# Reshaping a nanobody against ribosomal protein L24

A phenylalanine on a surface loop, flanked by strands bearing both charged and hydrophobic side chains, marks the site studied here on 50S ribosomal protein L24 from Sulfolobales. All structures and effects on binding described below are computed predictions, not laboratory measurements.

Target sequence: MDKVKVVARLSNDLIKEYNIKRITVRKDDTVRVIRGDNFGFEGKVTQVYHDTGRIAIEGLTRKKSDGTPIYIRVHASKVEITKLNTNDPRRREIINRISSSKKGGSKER

Starting nanobody: QVKLEESGGGSVQTGGSLRLTCAASGRTSSIYAMGWFRQAPGKEREFVSGIFWSKGITGYADSVKGRFTISRDNAKNTVDLQMNSLKPEDTAIYYCAALTKRFKSGRPESWDYWGQGTQVTVSS

This is the structural model for those sequences.
């Protein structure tokens, strides 16, 4: 089973702030579901599933037939990021690099 | 402080159409999203469709996508659900709901305000 990048679009406000349209999702990012059965749900990412491109969101669960709660795994294409987790300095460097690349991209070409 | 009133329910044959309207009154400036949920006999209430109020972004349950269309009129504080190509499986009580807090869950028990519901019955 191959690992995939789990990428989601940023909210319009974040796009304006960071000049980044899409980024790899991290644990503790805040996301909002904008498509599918779970529309309107907003919360922190608790797990990223690199094998399927899906994420788990805090509080978004369903019950199995035996009553055990499990996370509903939502594909990253159905969410947008509304708050970036920037506590990790490495994440901040990645964000700055992507933002600078877009700003410096091919003005000359 | 927000009151929701549904209208437009009724009975229709398979393949038919109905249009539901939800009117919001009271402190409507606090509305972040409005939506429709439904509950069939013996089943849990489920999300049908929603719309973010200021941005107009819409969402649909997979079971209704392509058949139902949600729209809003901010001036009238109404939300409509156009339901086309209706199936017996769409038979349920349809509830209008409003969400007034930004980080609220989209699950039925998490939305702030609810209407009383309107019955939709789709016969074979």
């Amino acid at each position: 089973m191959d690992k995939v990048k789990v990428v989601a679009r940023l909210s319009n406000d974040l796009i304006k702030e960071y000049n980044i349209k899409r980024i790899t999702v991290r644990k503790d990012d805040t996301v909002r579901v904008i498509r599918g059965d779970n529309f309107g749900f907003e919360g922190k990412v608790t797990q990223v599933y690199h094998d399927t491109g899906r994420i788990a969101i805090e509080g978004l669960t369903r019950k199995k037939s035996d009553g055990t709660p499990i996370y509903i795994r939502v594909h990253a294409s159905k969410v947008e990021i509304t708050k970036l987790n920037t506590n990790d300095p490495r994440r901040r460097e990645i964000i700055n690099r992507i933002s600078s690349s877009k700003k410096g991209g091919s003005k000359e070409r | 402080q927000v009151k929701l009133e549904e209208s437009g329910g009724g009975s229709v044959q398979t393949g038919g159409s109905l249009r539901l309207t939800c009117a919001a009154s009271g402190r409507t400036s606090s509305i972040y999203a409005m939506g429709w949920f439904r509950q069939a006999p013996g089943k849990e209430r489920e999300f049908v469709s929603g719309i973010f109020w200021s941005k107009g972004i819409t969402g649909y349950a997979d079971s209704v996508k392509g058949r139902f269309t949600i729209s809003r009129d901010n001036a009238k504080n109404t939300v409509d659900l156009q339901m086309n190509s209706l199936k017996p499986e769409d038979t349920a009580i349809y509830y209008c709901a409003a969400l007034t807090k930004r980080f609220k869950s989209g699950r039925p028990e998490s939305w702030d305000y609810w209407g009383q519901g309107t019955q939709v019955t789709v016969s074979s």

Numbering runs sequentially along each chain, without an antibody scheme. At the start, binder Phe52 in CDR2 rests against target Arg32, Ile34, Phe39 and Gly40, while framework Phe47 meets target Asp37 and Phe39. CDR3 lies along target Phe41 and Glu42. Each variant is built on and compared with the incumbent, the best design so far.

## Variant 1: G50W

G50W is expected to hurt binding. Binder Gly50, in CDR2, only grazes target Phe39, and with tryptophan there the nanobody cannot be placed reliably. The indole probably needs more room than the interface offers, and the starting design stays.

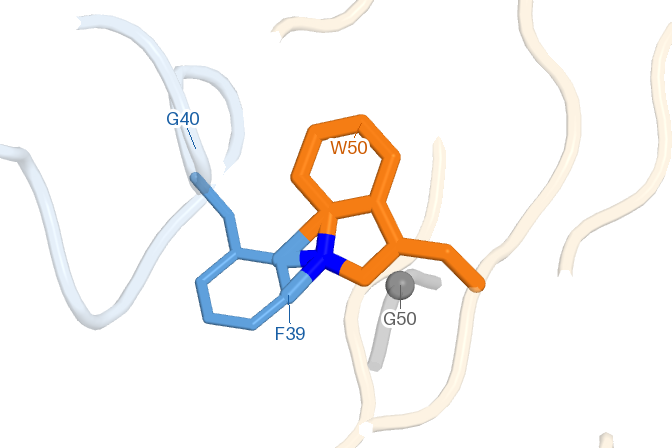
G50W near target Phe39 and Gly40, with the old residue gray, the new one orange and the target's residues blue. These views use one predicted model apiece and draw its polar contacts as dashes; a bond that most other predictions lack is treated as absent in the text.

## Variant 2: G59E, R102M

Together, G59E and R102M are expected to hurt, so neither is kept. Binder Gly59 in CDR2 brushes target Phe39, and Arg102 in CDR3 sits near the likewise positive target Arg32. Methionine would remove that repulsion, yet no dependable complex emerges, and either mutation could be responsible.

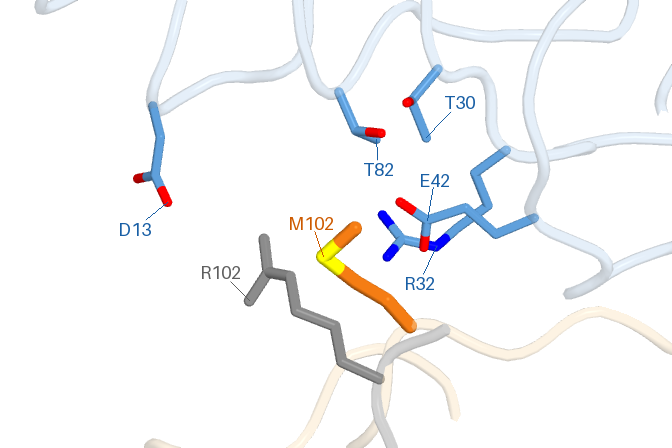
R102M with target residues including Arg32 and Glu42.

## Variant 3: S54D, I57V, F103K

S54D, I57V and F103K are expected to help, and this variant becomes the incumbent. In CDR2, Val57 settles against target Ile34, where Ile57 only skimmed target Phe39. Position 54 has no steady partner before or after. In CDR3, Phe103 leaned on target Glu42, whereas Lys103 lies against target Phe41 and hydrogen-bonds to Glu42, backbone to backbone.

Elsewhere, binder Arg102 gains packing and a salt bridge with target Glu42, binder Trp111 meets target Phe39, and binder Ser105 loses its packing on target Phe41. CDR3 appears better seated, but no single mutation can take the credit.

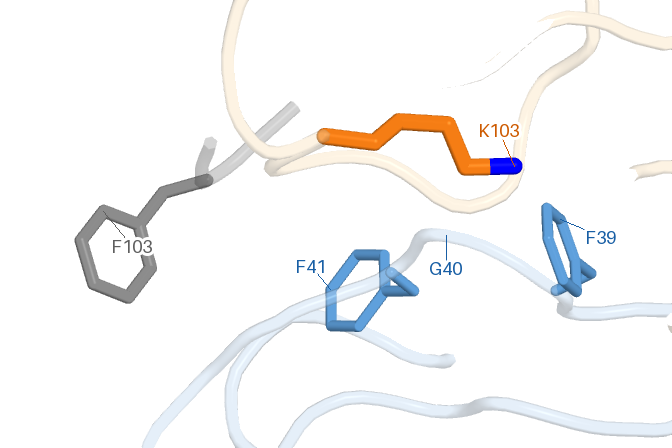
F103K beside target Phe39, Gly40 and Phe41.

## Variant 4: G50T, I51V

The pair G50T and I51V is expected to hurt badly and is dropped. Both original CDR2 residues lightly touch target Phe39, and the variant has no convincing placement. Even threonine may crowd position 50, although Val51 could contribute.

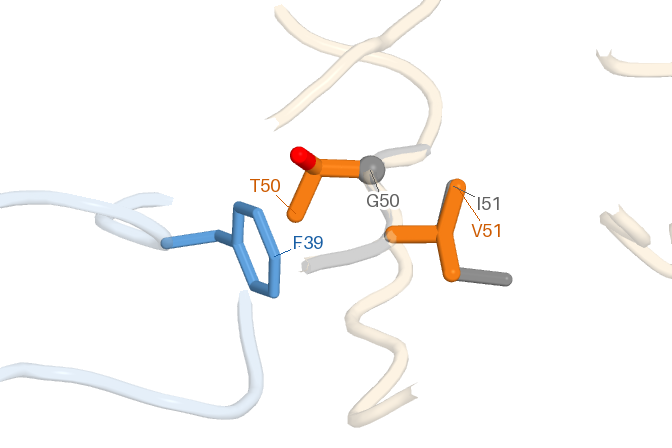
G50T and I51V near target Phe39.

## Variant 5: F52Y

F52Y is expected to help and is carried forward. The binder's ring keeps its contacts with target Arg32, Ile34, Phe39 and Gly40, and tyrosine adds hydrogen bonds to the backbone of target Val33 and Gly40. The hydroxyl plausibly anchors a ring that already fits, outweighing the loss of a hydrogen bond between binder Tyr32 and target Arg32.

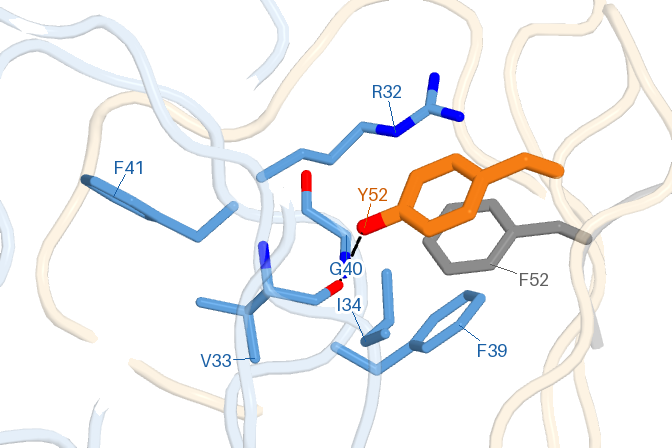
F52Y among target Arg32, Val33, Ile34, Phe39, Gly40 and Phe41.

## Variant 6: Y52R, V57L, K103V, G106Q

Combining Y52R, V57L, K103V and G106Q is expected to hurt greatly, so the incumbent stands. All four positions have jobs in the incumbent: Tyr52 anchors CDR2, Val57 covers target Ile34, and the backbones of Lys103 and Gly106 now pair with those of target Gly40 and Gly59, respectively. With so much disturbed and no trustworthy complex to inspect, the cause remains open.

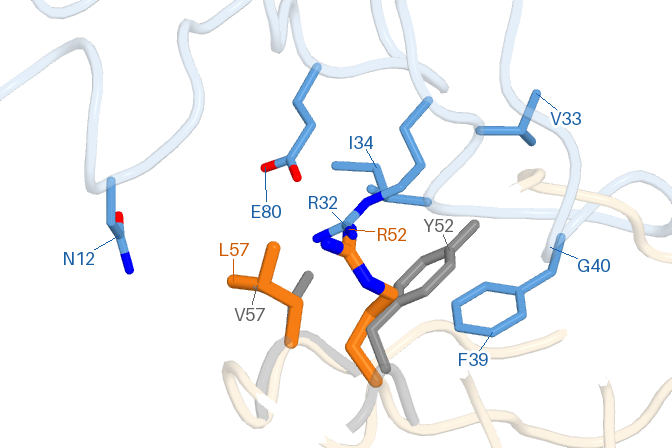
Y52R and V57L with target residues including Arg32, Ile34 and Phe39.

## Variant 7: G50L, D54G

G50L with D54G is expected to hurt severely, and both are discarded. The nanobody's placement becomes uncertain. Leucine may crowd target Phe39, which binder Gly50 just reaches, while glycine at 54 removes the salt bridge that the incumbent's Asp54 now makes with target Arg32.

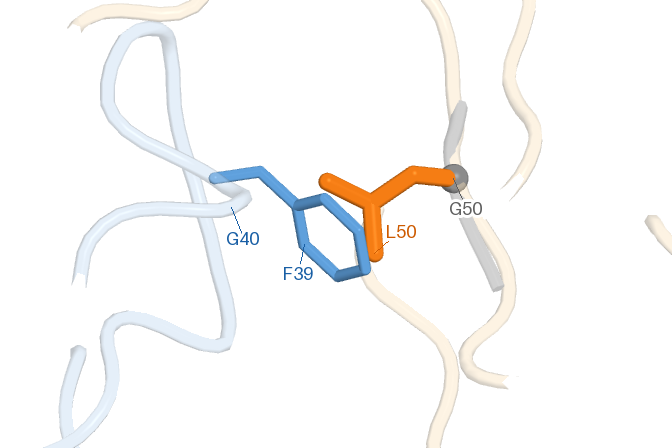
G50L beside target Phe39 and Gly40.

## Variant 8: K104Q

K104Q is expected to leave binding about unchanged, and the incumbent remains. Lysine and glutamine at this CDR3 position both make only glancing contact with target Phe41 and Gly59, so the charge seems to matter little.

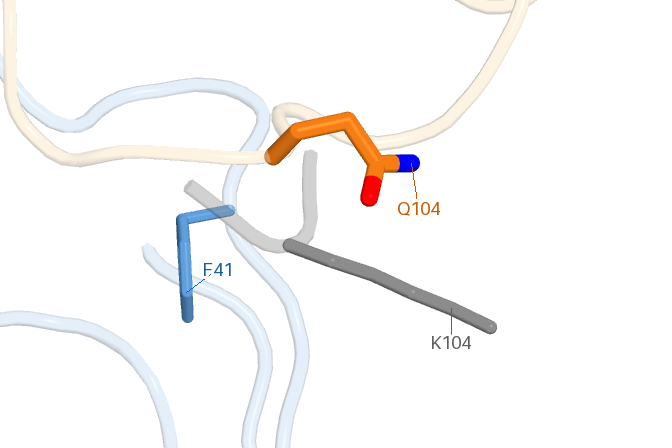
K104Q near target Phe41.

## Variant 9: Y52D, G59R, L99N, S105G

Y52D, G59R, L99N and S105G are expected to hurt sharply and are not kept. Aspartate lacks the ring that binder Tyr52 lays on the target, and asparagine puts a polar group where binder Leu99 presses on target Gly40. Binder Gly59 and Ser105 have only marginal contacts. Lost packing is a plausible cause, but the modelled complex is too uncertain to confirm it.

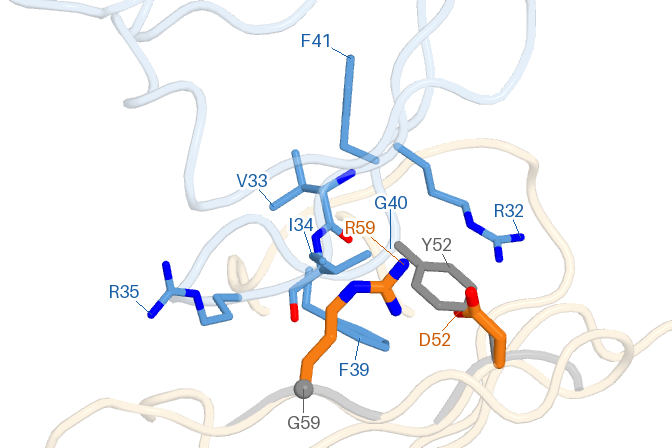
Y52D and G59R with target residues including Arg32, Ile34, Arg35 and Phe39.

## Variant 10: L99M, K103G

Introducing L99M and K103G is expected to hurt, leaving the incumbent in place. Binder Met99 keeps leucine's contact with target Gly40 and also reaches Phe41. Binder Gly103, however, loses lysine's packing on both residues and its backbone hydrogen bond to Gly40. The nanobody shifts, and its Arg102 stops packing against target Glu42. Glycine's flexibility may be to blame, since even a backbone bond can depend on a side chain holding the loop steady.

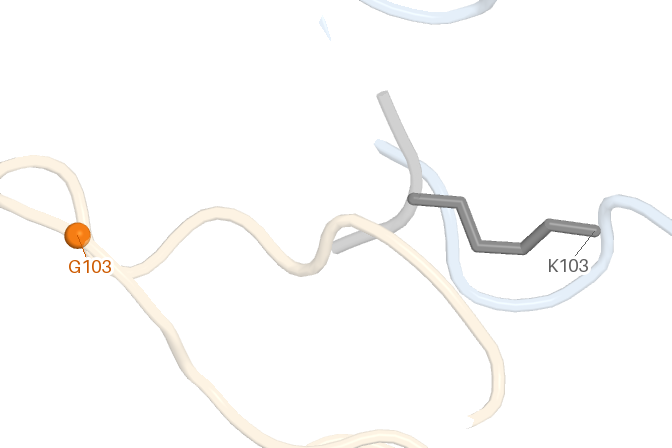
K103G, with no target residue close enough to be drawn.

## Variant 11: I51L, R102S, K104Q, S110D

I51L, R102S, K104Q and S110D are expected to help greatly, and all four enter the incumbent. The contacts do not explain the gain. Binder Ser102 merely brushes target Gly40 and Glu42, where arginine packed against Glu42. Positions 51 and 104 keep their faint contacts, and 110 still has no steady partner.

The set does lower the binder's positive charge, which might suit a site bearing target Arg32 and Arg35, although K104Q alone makes no clear difference.

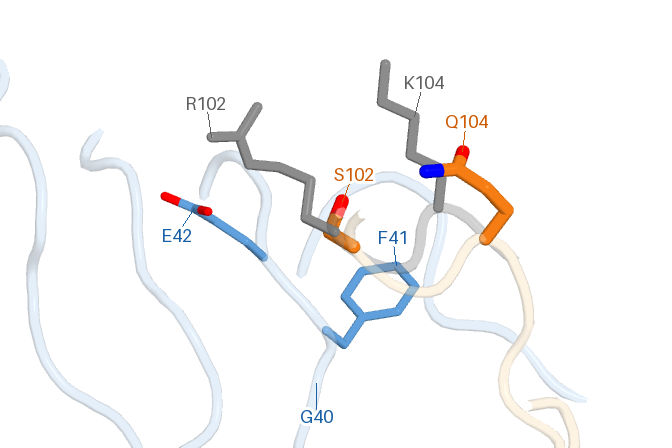
R102S and K104Q along target Gly40, Phe41 and Glu42.

## Variant 12: G59N, K103M, Q104K, S105G

As a group, G59N, K103M, Q104K and S105G are expected to hurt badly and are set aside. No reliable complex is predicted. Of the binder residues replaced, only Lys103 is firmly engaged, at target Gly40 and Phe41. Replacing it, loosening CDR3 with glycine or adding bulk at 59 near target Ile34 and Phe39 could each do harm.

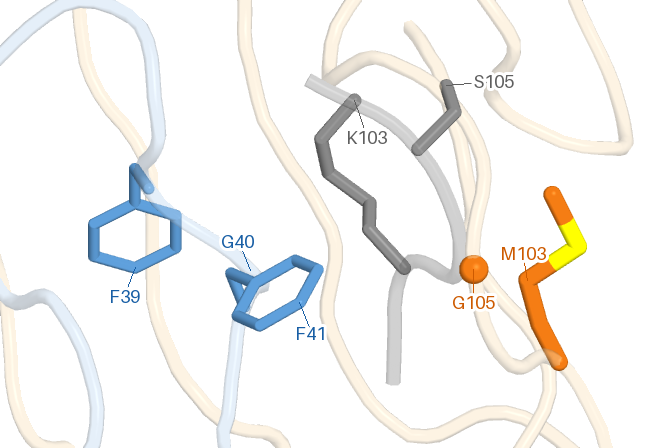
K103M and S105G near target Phe39, Gly40 and Phe41.

## Variant 13: Y32Q

On its own, Y32Q is expected to hurt severely, so tyrosine stays. In the incumbent, this CDR1 residue hydrogen-bonds to target Glu42, and with glutamine the nanobody finds no clear position. Glutamine can also donate hydrogen bonds, which suggests that tyrosine's reach or rigid ring matters.

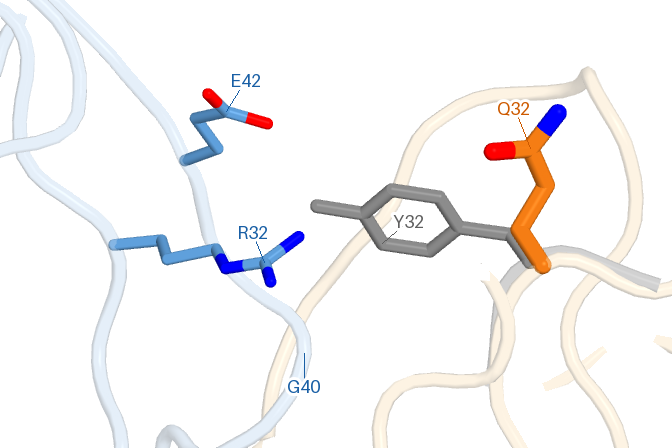
Y32Q with target Arg32, Gly40 and Glu42.

## Variant 14: Y32S, G59S

Y32S plus G59S is expected to hurt greatly, and the incumbent holds. The docking is again unreliable. Serine at binder position 32 is probably too short to reach target Glu42, while serine at 59 adds a side chain where glycine skims target Ile34 and Phe39. Their effects cannot be separated.

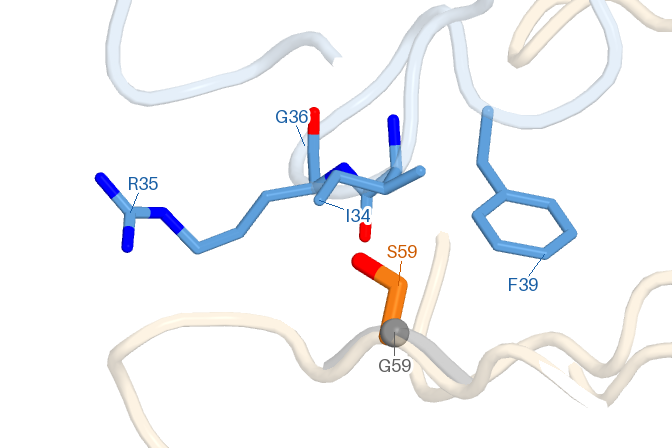
G59S beside target Ile34, Arg35, Gly36 and Phe39.

## Variant 15: Y52W

Y52W is expected to hurt a great deal and is rejected. Binder Tyr52 nestles against target Arg32, Phe39 and Gly40 and bonds to the backbone of Val33 and Gly40, whereas tryptophan yields no credible arrangement. Being aromatic is apparently not enough, as the indole is larger and lacks the hydroxyl.

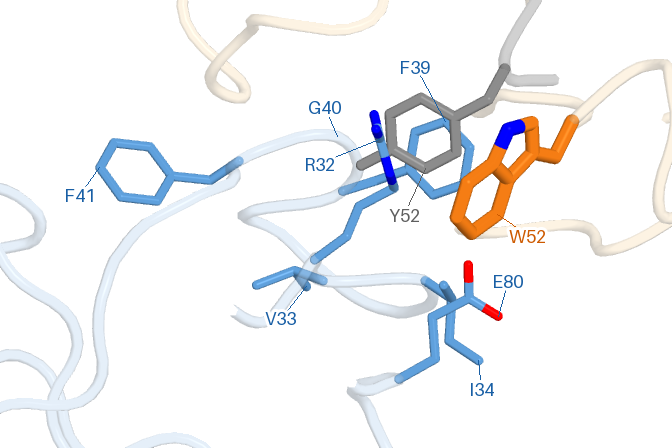
Y52W among target residues including Arg32, Val33, Phe39 and Gly40.

## Variant 16: K55Y, K101R

K55Y and K101R are expected to help, giving a new incumbent. In CDR2, Lys55 formed a salt bridge with target Asp13. Tyr55 instead hydrogen-bonds to that residue and lies against both Asn12 and Asp13 on the target's helix. Binder position 101 has no steady contact either way, so the ring's broader footprint is the likelier explanation, though it is not tested alone.

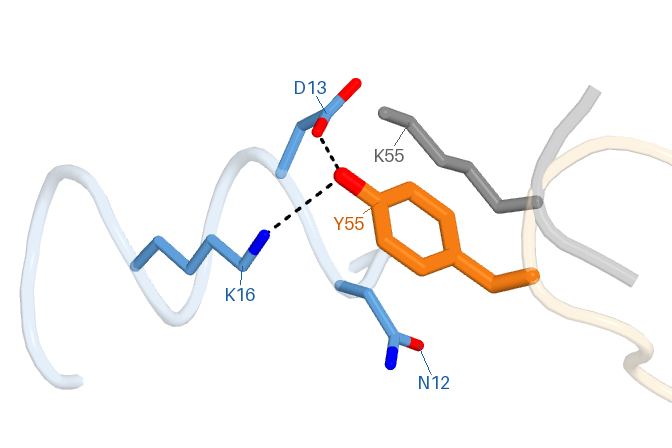
K55Y beside target Asn12, Asp13 and Lys16.

## Variant 17: G106K

G106K is expected to hurt sharply, so glycine is retained. Binder Gly106 in CDR3 lightly touches target Asn38, Gly59, Leu60, Thr61 and Ile72, and lysine leaves the complex ill-defined. Such close surroundings may have no room for a long side chain, or the loop may need glycine's backbone freedom.

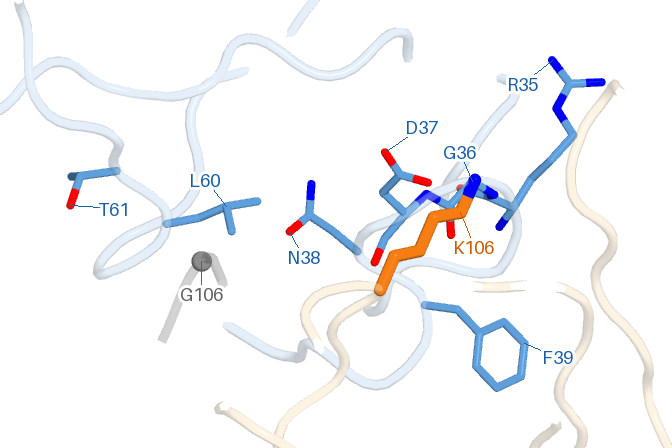
G106K with target residues including Asn38, Leu60 and Thr61.

## The final design

Variant 16 is the overall best and is predicted to bind far better than the start, with a confidently modelled interface. It carries I51L, F52Y, S54D, K55Y, I57V, K101R, R102S, F103K, K104Q and S110D.

Final sequence: QVKLEESGGGSVQTGGSLRLTCAASGRTSSIYAMGWFRQAPGKEREFVSGLYWDYGVTGYADSVKGRFTISRDNAKNTVDLQMNSLKPEDTAIYYCAALTRSKQSGRPEDWDYWGQGTQVTVSS

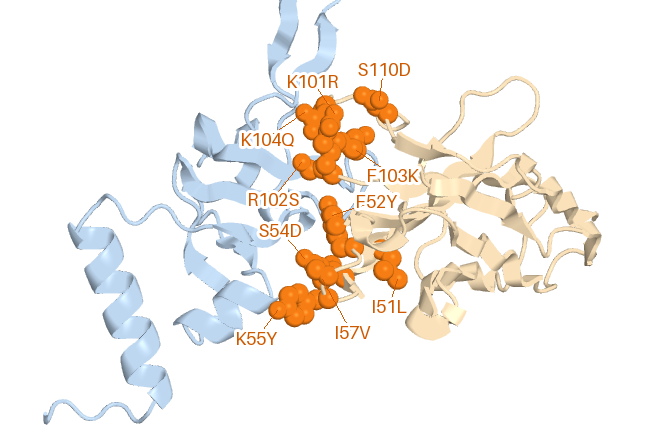
The final complex, with the target pale blue, the binder pale orange and side chains that differ from the start as orange spheres.

## What this target wants

The predictions favor tyrosine at binder position 52, where it combines ring packing around target Phe39 with hydrogen bonds to the target's backbone. They also favor keeping binder Tyr32, which bonds to target Glu42.

Other preferences rest on grouped mutations: aspartate at binder position 54 opposite target Arg32, tyrosine at 55 against target Asn12 and Asp13, valine at 57 on target Ile34, and lysine at 103 along target Gly40 and Phe41, with Leu99 also covering Gly40. Less positive charge on CDR3 may help too. Binder Phe47, Pro108 and Trp111 add hydrophobic contacts with the target's Phe39 loop but are never varied.

The predictions disfavor tryptophan at 52, smaller polar residues at 32 and, less certainly, charged residues at 52 or glycine at 103. They also favor leaving binder Gly50, Gly59 and Gly106 alone. Every variant that replaces one is expected to hurt, although Gly59 is never changed by itself. On this target, a glycine with only light contacts is not necessarily a gap to fill.